Designing a minibinder against a bacterial SnoaL-like domain-containing protein

Target sequence: MKKVLVALFGLVAFYHAHVAADDFDYDAFVKAYYQAQVATQQPDATKEDLEHYLSFLTEDVGNQHFPNAPDDSREPDGKALMRKGMTHYLGGHTEYKAELMSYEVGYNAVVIKHKFSASGKRADGSEFSYAKTALDVLELEAGKVSVIRRYSK

Starting binder sequence: MSEEEDSELFIRIELKLYKFLKTKKATREEVLEVKKFFTRYGYFGSAPYEENMDIIDELLREIDQ

Structure prediction before any mutation:
Amino acid sequence: MKKVLVALFGLVAFYHAHVAADDFDYDAFVKAYYQAQVATQQPDATKEDLEHYLSFLTEDVGNQHFPNAPDDSREPDGKALMRKGMTHYLGGHTEYKAELMSYEVGYNAVVIKHKFSASGKRADGSEFSYAKTALDVLELEAGKVSVIRRYSK
Amino acid sequence: MSEEEDSELFIRIELKLYKFLKTKKATREEVLEVKKFFTRYGYFGSAPYEENMDIIDELLREIDQ
């Protein structure tokens, strides 16, 4: 009797600690993260949209875009560099379309497959357009993105 | 550094890239210097990064022919 009660109590305590550690809602995270990212790409995107997206990231976020920017190192100014570049381009699209295709999650990892197409004007007044399919591989640290790896074609 | 100063720098480098595209007279080293700028400062989450990288890749491919 007493040995069974002790074992059950230990199991309950372990269960509560384990559930608390595993409570992160990955589905909500992915949807909120992706929506925030897409908002920064809209023709009417604002600095508030950008800061909302950046709030998902650690200050030292690693930011890789393979193959042309293959370095995924975390540096103290990682988010600051992203803010600088994204601020310059904010509102630079005349049209932006995006689709979340699928995702896989767990173990502090997120993999997002998505596609997007865009048009806009270059600094010299000429027009651009592009369409890409990408795989974004995210590492998480305490509920924030610590490394972004994008693979696109 | 202010946002306006950063934006002016980005615009200057962008215009250089587009001149390379128009004239087809840039050296490999000049194109790689522009590539280094965009890989450090220009970015995904950024509107024209994808297209600027496509331009850079095309220029390098043509030079390497």

All structures and outcomes here came from computational prediction, not measurement, and real binding may differ.

The first design made the binder replacements E14Y and F44W, and scored far below the starting sequence, which remained the template, the best design so far. In the template, E14 on helix 1 hydrogen-bonded to the target's H88 and Y89, while F44, in the loop between helices 2 and 3, rested against the target's N63, H65 and R150. The variant gave no reliable bound structure, so neither larger side chain could be singled out.

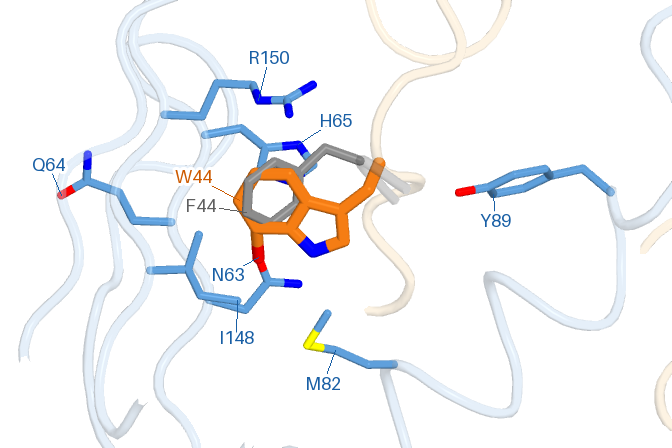
F44W near target N63, H65 and R150, with the old side chain gray, the new one orange and target residues blue. These views use one predicted model apiece and draw its polar contacts as dashes; a bond that most other predictions lack is treated as absent in the text.

E3M, E14D and L15S, all on helix 1, also scored far below the template. E3 had formed a salt bridge with the target's K47, and L15 had covered its A123 and D124. The replacements removed a charge, shortened a hydrogen-bonding side chain and gave up a nonpolar surface. Any of these might have mattered, but the binder could not be placed with confidence.

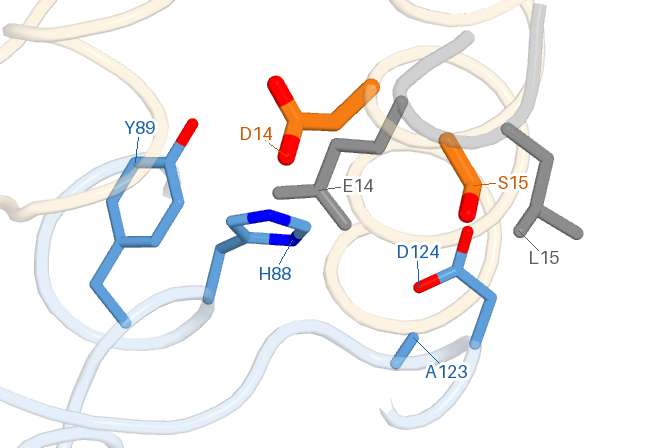
E14D and L15S with target H88, Y89, A123 and D124.

With F10T, R40L and S46Y, the design scored below the template. F10 on helix 1 had lain across K84, G85 and H88 of a target helix, whereas threonine reached only H88. Position 40 on helix 2 was peripheral with either residue. In the loop, Y46 hydrogen-bonded to the backbone of target T40 and extended to Q41, M86 and H93, so added contacts alone did not make a better design.

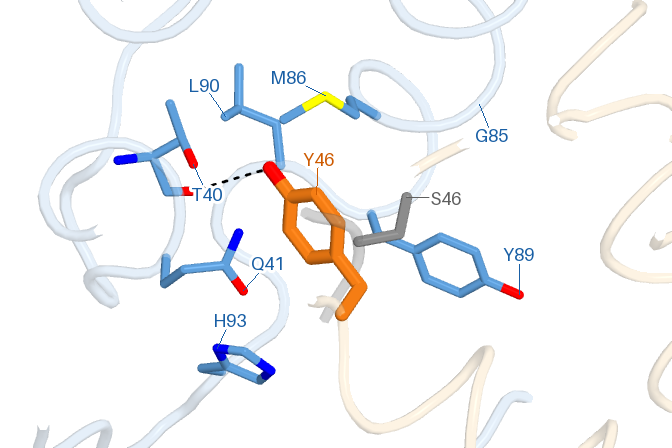
S46Y among target T40, Q41, M86, Y89 and H93.

F44W, S46D and E50P together scored level with the template, which was kept. W44 turned toward the target's M82 and M86, and D46 met Q41 instead of Y89. On helix 3, proline retained contact with target Y130 but lost the glutamate's packing on F116 and K132 and its salt bridge to R150. A salt bridge appeared between binder R40 and target D77, so gains may have offset losses.

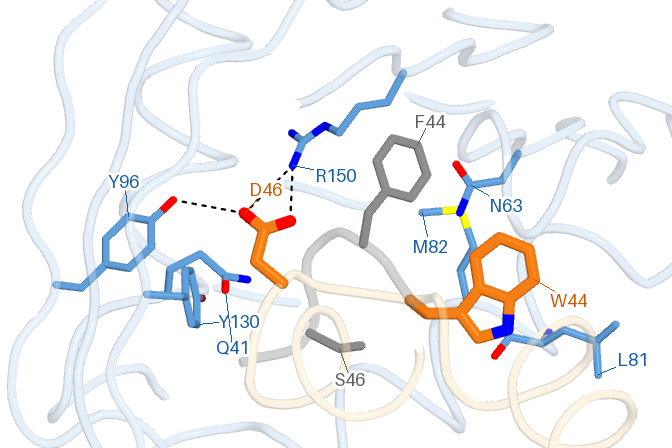
F44W and S46D near target Q41, N63 and M82.

The combination of D6G, T39E and G45L scored far below the template. D6 had paired with the target's K84, T39 had touched A69, and the backbone of G45 had hydrogen-bonded to Q41. No dependable complex emerged to explain the drop. Glycine tends to destabilize a helix, and leucine can strain a loop shaped around glycine, but both remained only possibilities.

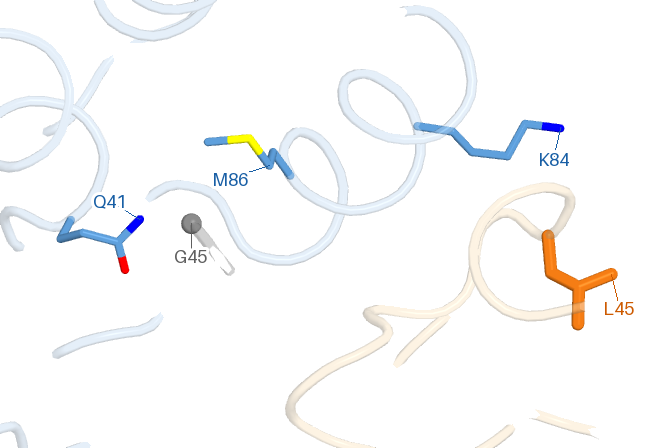
G45L laid onto the earlier design's pose, near target Q41, K84 and M86.

E51D alone scored above the template and took its place. The shorter acid on helix 3 preserved both the salt bridge to the target's R122 and the packing against F128. Elsewhere, binder Y18 gained contact with A123, and binder E50 lost contact with K132. Aspartate may have held the same charge pair with less flexibility, though the contacts offered no clear explanation.

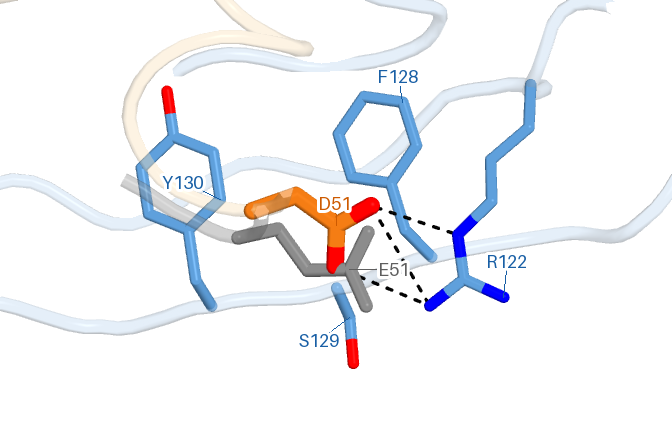
E51D beside target R122 and F128.

L21K, E50S and M53E scored about the same as the new template and were not retained. Position 21 on helix 1 only grazed the target's R122 either way. On helix 3, S50 kept Y130 but gave up F116 and R150, while E53 added a hydrogen bond to N68, which methionine had only packed against. Once again, the salt bridge from position 50 seemed dispensable.

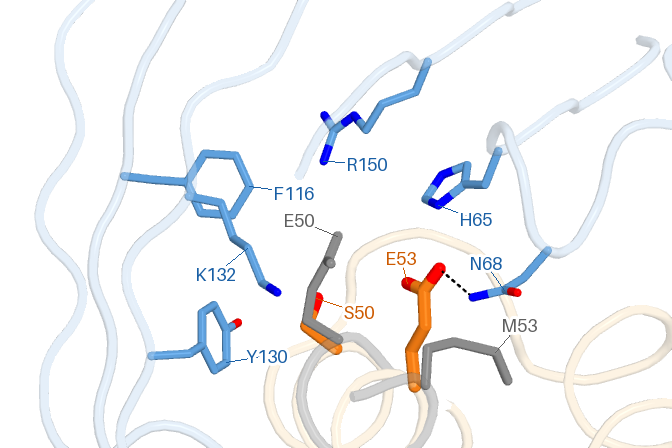
E50S and M53E with target N68, F116, Y130 and R150.

Pairing F10L with F44S gave a design that scored below the template. Leucine held on to the target's H88 but no longer reached K84 or G85. Serine merely brushed N63, H65 and R150, where phenylalanine had packed. Both replacements removed an aromatic ring, and this design could not separate their effects.

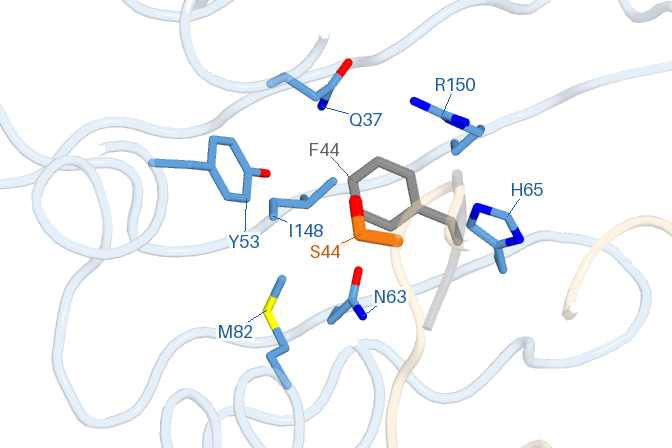
F44S near target N63, H65 and R150.

P48A and E50L, both on helix 3, scored on a par with the template and were set aside. A48 kept the proline's contact with target Y89 and added F128. L50 lay against F116 and Y130, a reasonable setting for a nonpolar side chain, without the salt bridge to R150. Binder Y49 gained a hydrogen bond to H65, but binder K35 lost N68 and binder D54 lost its salt bridge to K132.

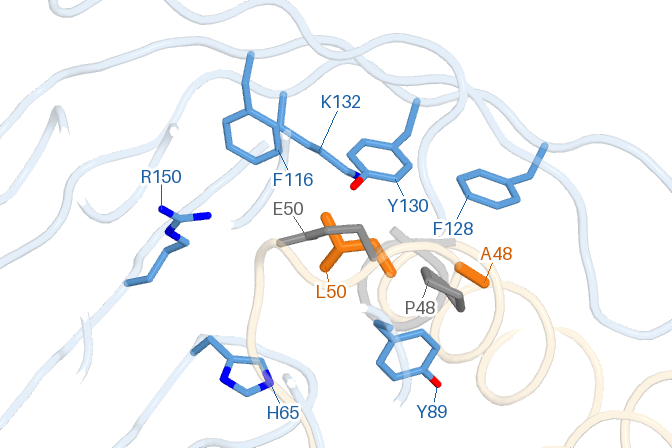
E50L and P48A with target Y89, F116, F128, Y130 and R150.

The template also stayed after K22R and F44Y, which scored neither above nor below it. Arginine on helix 1 maintained the lysine's salt bridge with the target's D124. Tyrosine kept the phenylalanine's contacts and additionally touched I148. Both replacements conserved the original chemistry, which probably explained the unchanged result.

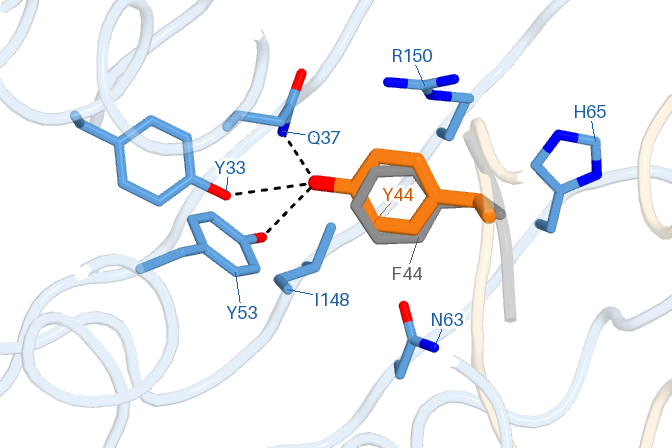
F44Y among target N63, H65, I148 and R150.

L15E with L21Y scored below the template. L15 had packed against the target loop at A123 and D124, but glutamate made no lasting contact. Tyrosine lost the faint touch that L21 had on R122. Since position 21 had contributed so little, the likelier cause was trading a nonpolar contact for an acid near the acidic D124, although this was not tested alone.

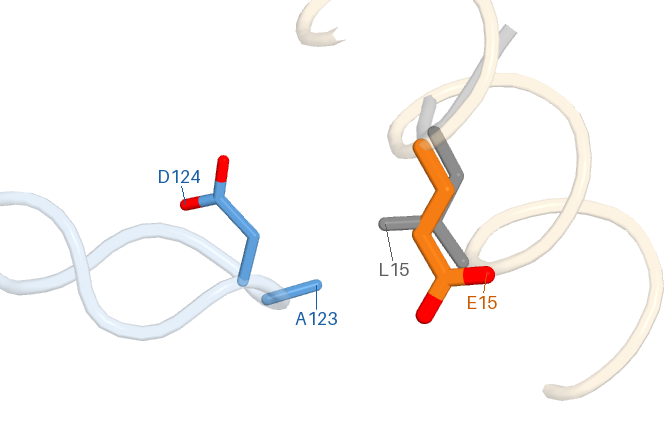
L15E near target A123 and D124.

A design carrying E3Q and E14R scored below the template. Neutral glutamine could not form the salt bridge to the target's K47. Arginine lost the glutamate's hydrogen bonds to H88 and Y89 and only skimmed Y89 and A123, and binder F10 slipped off K84. The result suggested that at least one of these acids helped anchor helix 1.

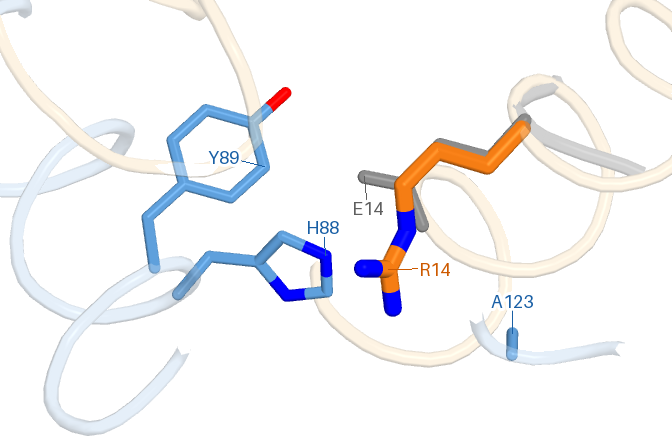
E14R near target H88, Y89 and A123.

S7N, Y18E and F44W scored below the template as well. On helix 1, N7 preserved the serine's hydrogen bond to the target's H88. Y18 had spread over R122, A123 and D124; glutamate hydrogen-bonded to the backbone there but brought its negative charge close to D124, a plausible penalty. W44 kept N63 and reached G85, leaving H65 and R150.

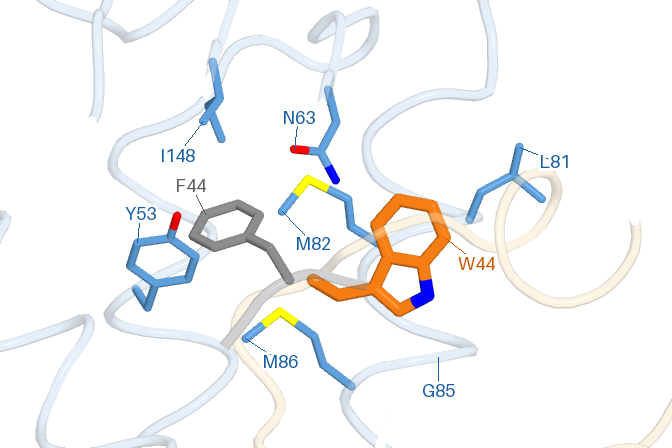
F44W with target N63, M82, G85 and M86.

On its own, F10L scored below the template. Leucine again touched only the target's H88, losing K84 and G85. A broad, flat ring probably fitted the helix surface around the glycine better than a branched side chain did. This replacement could therefore have accounted for the earlier decline with F44S.

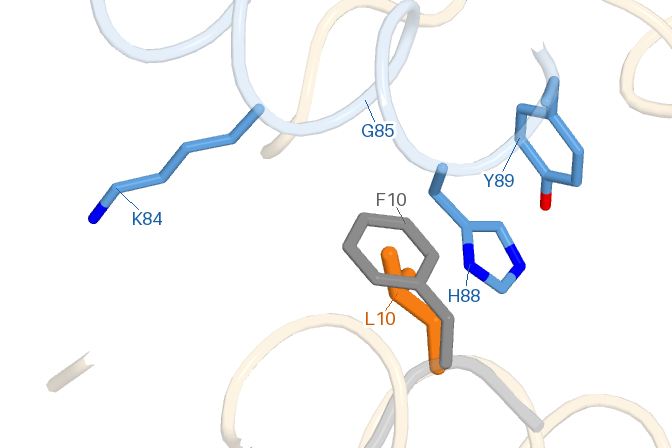
F10L facing target K84, G85, H88 and Y89.

D6L, F44S and E50L scored above the template and were carried forward. L6 lay against the target's K84 without the former salt bridge, and L50 packed on Y130 while losing F116 and R150. This time S44 touched H65 and hydrogen-bonded to R150 through both its side chain and backbone, perhaps taking over from E50 as that arginine's polar partner. Binder Y43 and Y49 gained hydrogen bonds to Q37 and H65, respectively, although S7 lost H88 and F10 lost K84 and G85. The gain could be credited only to the combination.

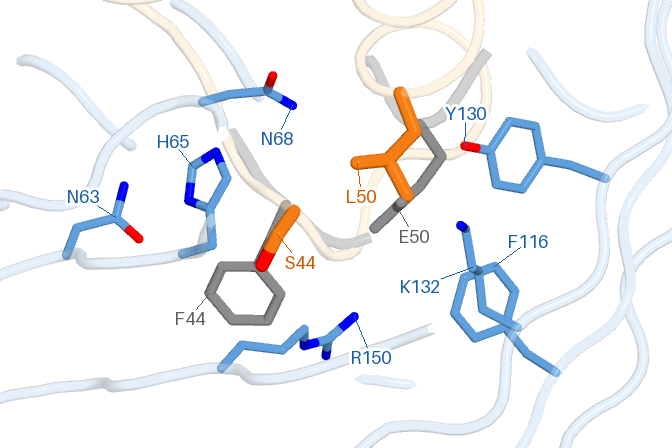
F44S and E50L with target H65, F116, Y130 and R150.

Adding T39V and P48A produced a design that scored above that template and replaced it. On helix 2, valine kept the threonine's contact with target A69 and added N68, presenting a methyl in place of a hydroxyl. A48 retained Y89 and F128 but lost H93. Binder F10 settled onto G85 and Y89, and the backbone of binder M1 hydrogen-bonded to K84, while a few contacts from binder residues 41 to 43 disappeared. P48A had earlier been part of a neutral design, so either T39V or the changed surroundings may have made the difference.

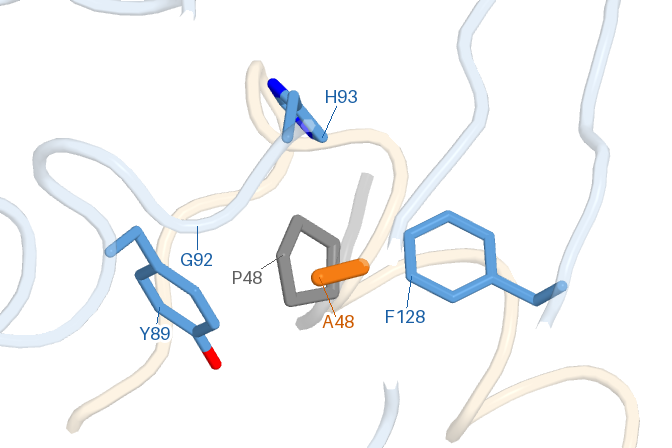
P48A beside target Y89, H93 and F128.

This was the best design overall. It carried D6L, T39V, F44S, P48A, E50L and E51D, scored far above the start and had a confidently predicted interface.

Final binder sequence: MSEEELSELFIRIELKLYKFLKTKKATREEVLEVKKFFVRYGYSGSAAYLDNMDIIDELLREIDQ

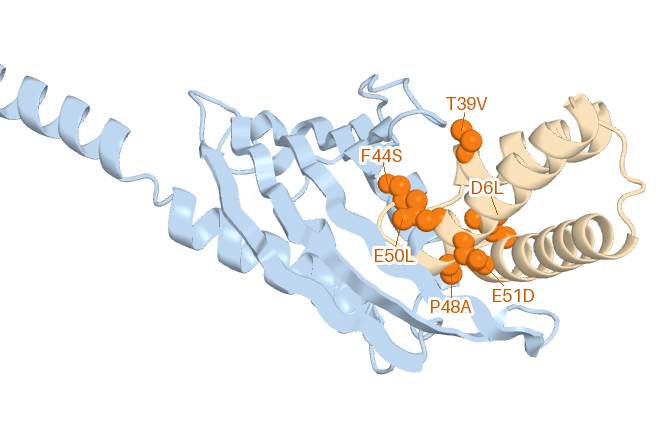
The whole final complex, with the target pale blue, the binder pale orange and side chains that differ from the start as orange spheres.

For this target, the predictions favored a helix 1 with phenylalanine at position 10 against the target's G85, H88 and Y89, and glutamates at 3 and 14 for its K47 and H88. Binder L15 and Y18 covered the target's R122 to D124. On helix 3, they favored aspartate over glutamate at 51, paired with target R122, along with Y49 against H65 and nonpolar residues at 48 and 50 against Y89, F128, F116 and Y130. Serine at 44 facing R150, leucine at 6 on K84 and valine at 39 on N68 and A69 were supported only in combination, and positions 44 and 50 accepted varied side chains.

The clearest thing to avoid was shrinking F10. With less certainty, because the replacements came in groups, the predictions also disfavored acids at 15 or 18 near target D124, replacing E3 or E14, and combining glycine at 6 with glutamate at 39 and leucine at 45.